# Fitting a nanobody to an acidic face of a VOC family protein

How can a binder grip a surface where negative charges sit among oily side chains? Carboxylates are costly to pull out of water without a partner, while their nonpolar neighbours favor being covered. This site, on a VOC family protein from Bacillaceae, makes both demands. All structures and binding effects described here are inferred by computation, not observed in experiments.

Target sequence: METKTQDIIKSKINTVFIHVTDLKRAVDWYADTLGFSVDQEEYKALNDLPVYTFQMGETSLSLDAHKFDDSFVFKPAPHPVCNIHCEDIYKAHEMLKDKKVEILSDVIDLGDLAFFNIKDMDGNVLMMCNG

Starting nanobody: QVQLQESGGGLVQAGGSLRLSCAASGRIDKILLAAWFRQTPGKEREFVAAIVLIKGSTLYADSVKGRLTISRGNAKNTVSLQMNVLKPDDTAVYYCAAKIVVDLTARLYWGQGTQVTVSS

A model of the two together, with the target as the first chain:
Amino acid sequence: METKTQDIIKSKINTVFIHVTDLKRAVDWYADTLGFSVDQEEYKALNDLPVYTFQMGETSLSLDAHKFDDSFVFKPAPHPVCNIHCEDIYKAHEMLKDKKVEILSDVIDLGDLAFFNIKDMDGNVLMMCNG
Amino acid sequence: QVQLQESGGGLVQAGGSLRLSCAASGRIDKILLAAWFRQTPGKEREFVAAIVLIKGSTLYADSVKGRLTISRGNAKNTVSLQMNVLKPDDTAVYYCAAKIVVDLTARLYWGQGTQVTVSS
């Protein structure tokens, strides 16, 4: 019986990690700015936790402050860490502009795909995209 | 309905050991993180240890490093806290907490706590 790579390594992403400098500030930003849902009981314990995870369907997005890791040196991600879906890319651009988010471009519209990049509160680059 | 149940608490002399267990039951798609907290009367709940299952790492409060070890338990959906070289200051109610996914929704669940008493 031959074991194939796809029997062991699956084509799915479990978690995307975004390194942040302060977990509470980051959770607040992602919740308030991008509308992600927050578990109130875990939120109460944020000062004691190094990681907060948003479950986003089959994939999760984890904000990681590396609290309790003295060897960690924060550097913002200079490339888009992930692609976050927007139903209406032009409306999303306007909404984020009104919230004073750092937006790195106008909407780049390719016809059947459109996107723009932003920075989160720690300077990590994210892509907002309709596809 | 998801429930967490702690066990393994009790009375032990200083320098002794206890092993706490936390078992999650009900419909569970996965556990993202599990943690132990402790509380003494009149004080706020204090972080003890966490295992970040989605990262494969463990984290400890400074006050317990080297003495307490969090790990996956032997049974499915179980987390353990091995407590060695116990001190009277470790006396507290120990609570298990876990962030658990059910039907694509993640929530934090808490156990009811187990008493650990360390006598001098």

Numbering runs sequentially along each chain, without an antibody scheme.

Initially, the nanobody's Lys55, in the CDR2 loop, forms a salt bridge with target Asp64, and its Lys99, in CDR3, forms one with target Glu42. Framework residues Phe37 and Phe47 rest on target Ala45 and Asp48. Each design is built from and compared with the parent sequence, meaning the best so far.

## Across the binding loops

Problem: What happens with L32G in CDR1 and K99R in CDR3?

Solution: Predicted affinity is lower, and the design has no reliable placement on the target. In the parent sequence, Leu32 covers target Thr53, while Lys99 both pairs with target Glu42 and hydrogen-bonds to the Thr53 backbone. Glycine removes a packing side chain, and arginine keeps the charge but alters its geometry. Either could be responsible.

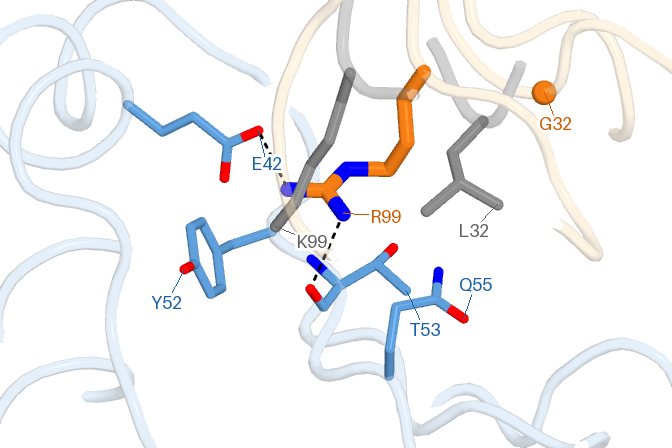
K99R and L32G near target Glu42 and Thr53, with old side chains in gray, new ones in orange and target residues in blue. These views use one predicted model apiece and draw its polar contacts as dashes; the text follows the consensus of the predictions, so the two can differ.

Problem: How does S57R in CDR2 fare alongside L108F in CDR3?

Solution: Computed binding goes up sharply, and this becomes the parent sequence. Ser57 has no lasting contact, whereas Arg57 makes a salt bridge to target Asp64. Phe108 preserves leucine's backbone hydrogen bond to target Asp39 and its packing against Glu41 and Glu42, and also reaches Leu49. The binder's Leu33 settles against target Pro50. Charge pairing and added nonpolar contact may both contribute.

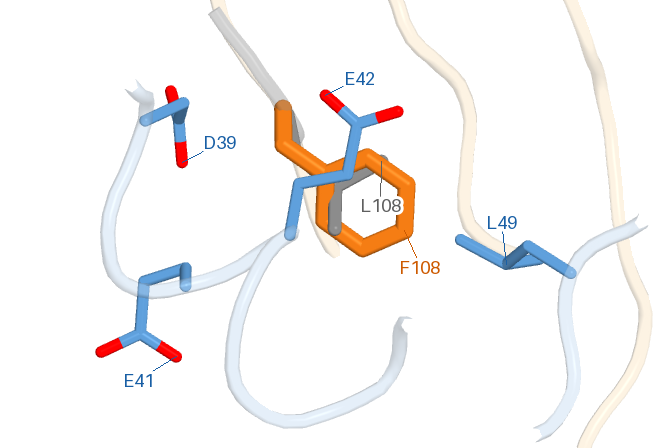
L108F among target Asp39, Glu41, Glu42 and Leu49.

Problem: What does A106Y do in CDR3?

Solution: The design ranks lower. Ala106 only grazes target Asp39 and Gln55, while tyrosine lies against Phe54 and Gln55. The binder's Arg57 also gains a hydrogen bond to target His66. These added contacts do not explain the decline.

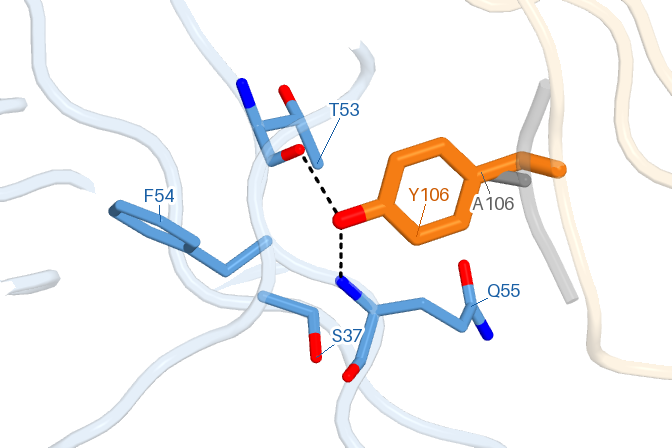
A106Y beside target Ser37, Thr53, Phe54 and Gln55.

Problem: Where does the CDR2 pair A50Y and I54H rank?

Solution: Far lower. Tyrosine meets target Pro50, as alanine does, but histidine gives up isoleucine's packing against target Phe17 and only brushes Asn14 and Thr15. The binder's Val52 and Leu59 lose target Pro50, and its Phe37 loses target Ala45. A bulky ring may push the surfaces apart, or polar histidine may suit Phe17 poorly.

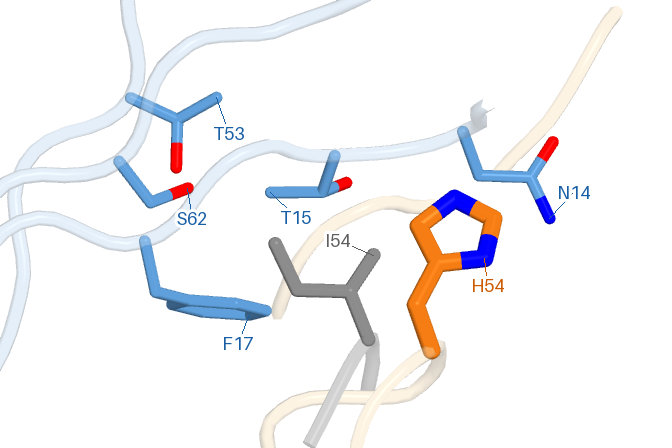
I54H with target Asn14, Thr15 and Phe17.

## Around target Glu42, Leu49 and Pro50

Problem: What is the effect of F108Y alone in CDR3?

Solution: Predicted affinity is much lower, with no dependable bound structure. Phe108 fits against target Glu41, Glu42 and Leu49, and tyrosine adds only a hydroxyl. That group may lack room, or may lose its water without finding a hydrogen-bond partner.

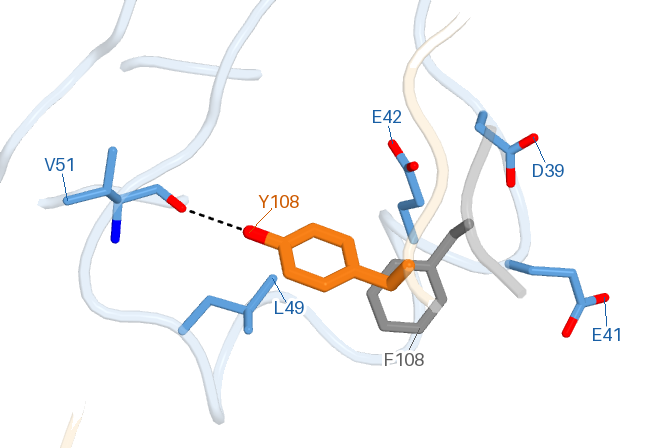
F108Y near target Asp39, Glu41, Glu42 and Leu49.

Problem: What follows from L59W in CDR2 with F108M in CDR3?

Solution: Computed binding goes down steeply, and the binder's position becomes uncertain. Leu59 normally nestles against target Pro50, Lys67 and Phe68, where tryptophan may be too large. Flexible methionine may also be a poor substitute for the flat ring beside target Leu49. The two effects cannot be separated.

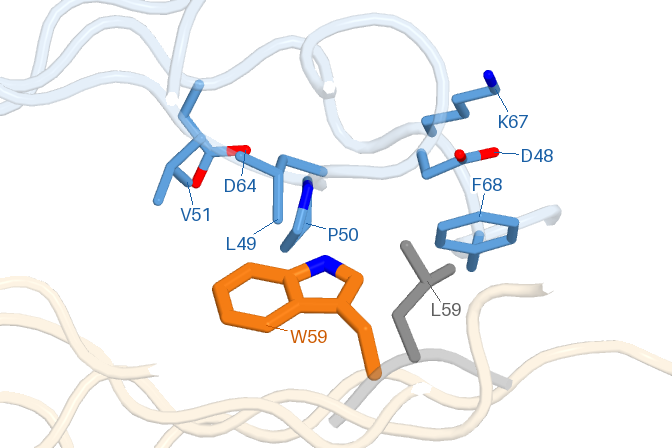
L59W alongside target Pro50, Lys67 and Phe68.

Problem: How does the design respond to A35E in CDR1 and L59F in CDR2?

Solution: It scores far below the parent sequence and yields no trustworthy complex. Ala35 lightly touches target Leu49, so glutamate could put a charge against a nonpolar residue on an already acidic face. Phenylalanine might also disturb the fit that leucine has at target Pro50, Lys67 and Phe68.

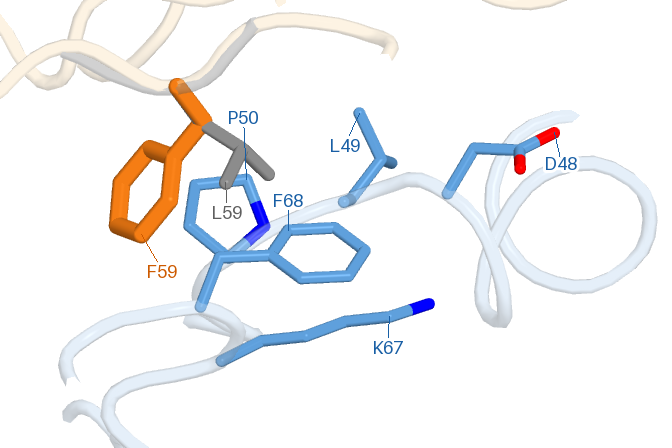
L59F laid onto the earlier design's pose, near target Pro50, Lys67 and Phe68.

Problem: What do two asparagines in CDR3, K99N and L104N, bring?

Solution: Predicted affinity is lower. Asn99 still touches target Glu42 and hydrogen-bonds to it, but lysine's salt bridge and its bond to the target's Thr53 backbone disappear. Asn104 retains leucine's contact with target Gly57 and loses Glu58. Both positions give something up, and the missing charge is one plausible cause.

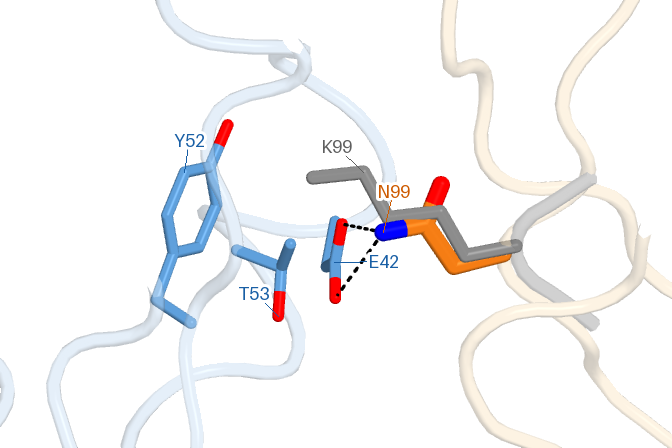
K99N with target Glu42, Tyr52 and Thr53.

Problem: How do K30Q and A35Y, both in CDR1, affect the ranking?

Solution: The design ranks much lower. Neither residue at position 30 holds a steady contact. Tyr35 turns alanine's light touch on target Leu49 into packing and hydrogen-bonds to Glu42, while the binder's Ala106 gains target Gln55. However, binder Leu32 leaves target Thr53, and binder Leu33 and Val52 leave target Pro50. The large ring may gain its contacts by displacing its neighbours.

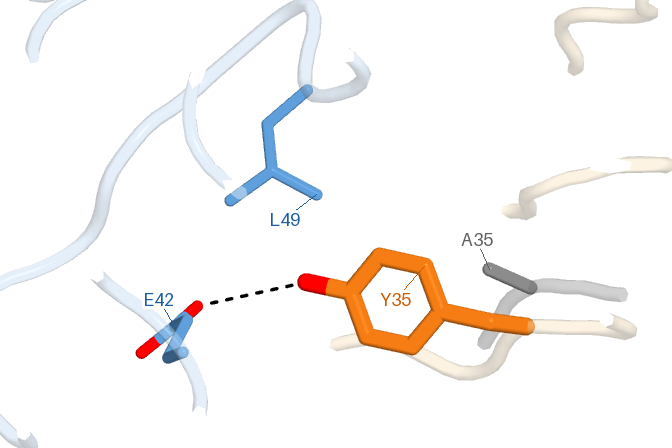
A35Y next to target Glu42 and Leu49.

Problem: What if K30T in CDR1 accompanies F108Y?

Solution: Computed binding goes far down, and no bound arrangement is predicted with confidence. Lys30 has no stable contact to lose, whereas Phe108 sits against target Glu41, Glu42 and Leu49. Since F108Y alone causes a large drop, it is probably enough to explain this one.

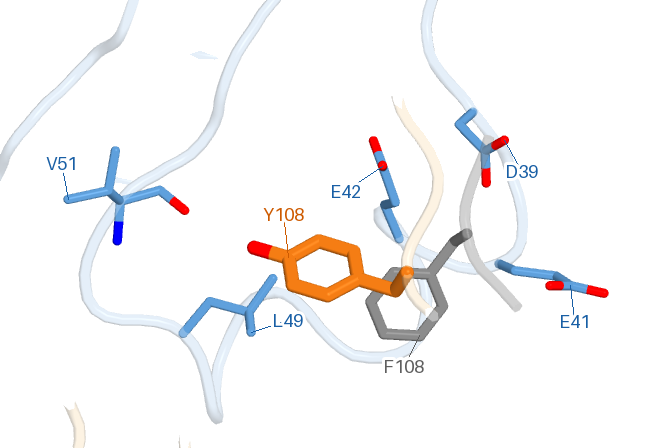
F108Y with target Glu41, Glu42, Leu49 and Val51.

Problem: Where does F108W by itself leave the design?

Solution: It scores far below the parent sequence, without a convincing docked structure. Tryptophan's double ring may not fit where phenylalanine meets target Glu41, Glu42 and Leu49. Together with tyrosine, this suggests a size limit that leucine and phenylalanine stay within.

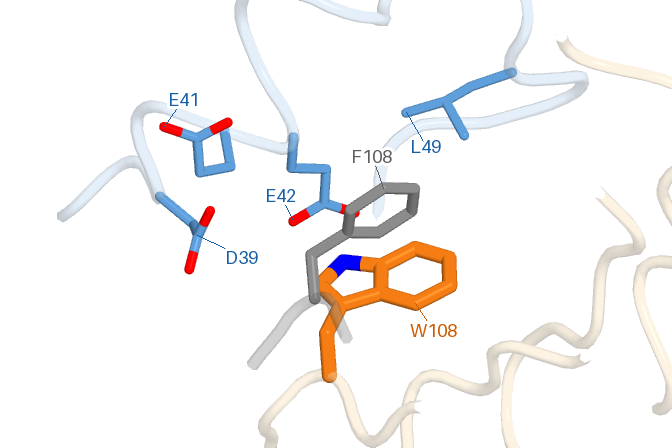
F108W amid target Asp39, Glu41, Glu42 and Leu49.

## CDR2 and target Phe17, Asp64 and Phe68

Problem: What comes of L33V in CDR1 and R57K in CDR2?

Solution: Predicted affinity is lower. Leu33 presses against target Pro50, but the shorter valine only skims Pro50 and Val51. Lys57 forms a salt bridge with target Asp69 in place of arginine's bridge to Asp64. Even chemically conservative changes alter reach and partners, and either could matter here.

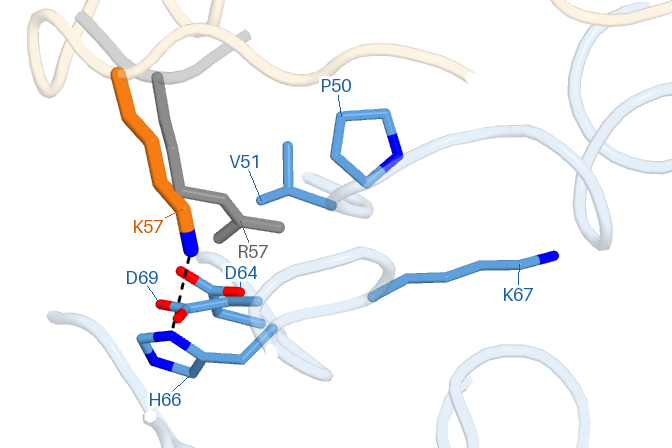
R57K near target Asp64, His66, Lys67 and Asp69.

Problem: What does K55F do in CDR2?

Solution: Computed binding goes up, and the change is carried forward. Phenylalanine keeps lysine's contact with target Phe17 while giving up the salt bridge to Asp64. The binder's Arg57 gains packing against target Phe68, and its Val52 loses target Pro50. A nonpolar partner appears to suit Phe17, and lysine's bridge may be dispensable because Arg57 also pairs with Asp64 in the parent sequence.

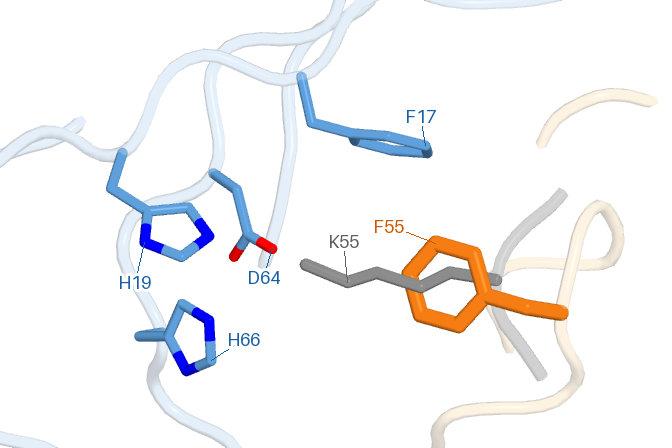
K55F beside target Phe17, His19, Asp64 and His66.

Problem: How does K30N in CDR1 combine with F55V in CDR2?

Solution: The design ranks lower. Val55 still meets target Phe17, but Asn30 lacks the faint contact that Lys30 now makes with target Gln55. The binder's Leu33 gains target Leu49, while its Leu59 loses target Lys67. Valine may offer too little nonpolar surface, though its effect is not isolated.

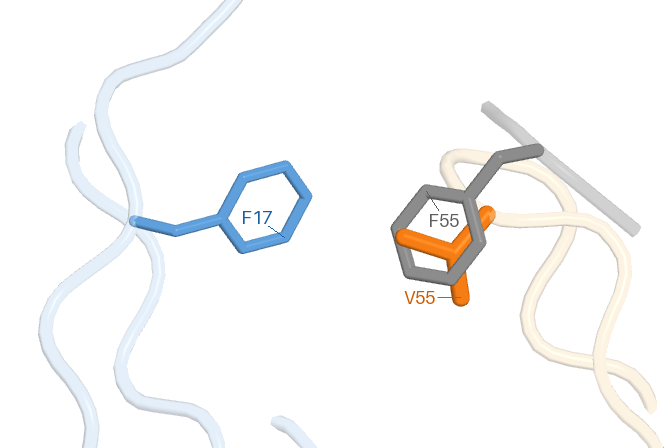
F55V next to target Phe17.

Problem: What is the result of A50V and F55I, both in CDR2?

Solution: Predicted affinity is higher, and both changes are kept. Val50 sits against target Leu49 and Pro50, which alanine scarcely reaches. Ile55 holds on to target Phe17 and adds Phe68. The binder's Val52 regains target Pro50 and its Ala106 gains target Gln55, although its Phe108 loses target Leu49. The branched side chains seem to fill this region better, but neither can be credited alone.

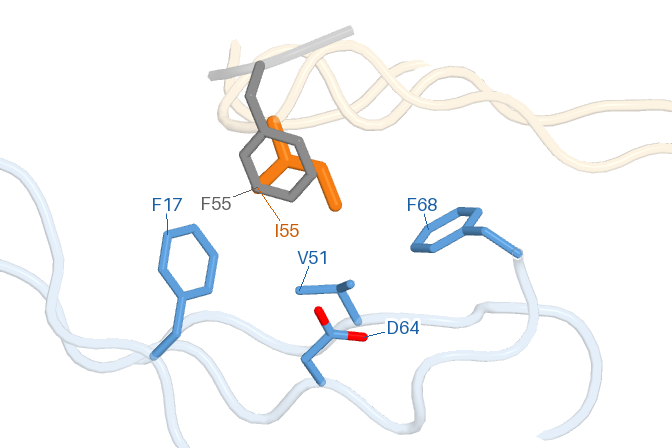
F55I among target Phe17, Val51, Asp64 and Phe68.

## The whole interface

The best design carries A50V, K55I, S57R and L108F. It ranks far higher than the starting nanobody, and its interface is predicted with confidence.

Final sequence: QVQLQESGGGLVQAGGSLRLSCAASGRIDKILLAAWFRQTPGKEREFVAVIVLIIGRTLYADSVKGRLTISRGNAKNTVSLQMNVLKPDDTAVYYCAAKIVVDLTARFYWGQGTQVTVSS

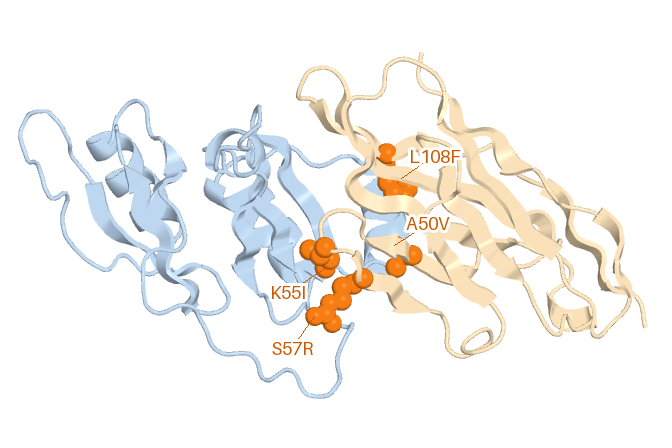
The final complex, with the target in pale blue, the binder in pale orange and side chains that differ from the start as orange spheres.

The predictions favor a nonpolar CDR2 over the target's Phe17, Leu49, Pro50, Val51 and Phe68. The binder's Val50, Val52, Ile54, Ile55 and Leu59 provide that cover with branched side chains of moderate size. Around them, its Leu32, Phe37, Phe47, Val101, Leu104 and small Ala106 extend the packing, and its Trp110 hydrogen-bonds to target Glu41.

Positive charge is favored selectively. The binder's Lys99 serves both target Glu42 and the Thr53 backbone, whereas binder position 55 does better with a sizeable nonpolar group. Arginine is retained at binder position 57, though its final role is packing against target Phe68. At binder position 108, the favored designs lay phenylalanine against target Glu41 and Glu42.

The predictions argue most clearly against tyrosine or tryptophan at binder position 108 and tyrosine at 106. Less directly, because those changes come in pairs, they discourage aromatic rings at 35, 50 and 59, a negative charge at 35, polar replacements at 54 and 104, and replacing Lys99. Overall, they favor side chains that fill the available space while leaving neighbouring contacts largely intact.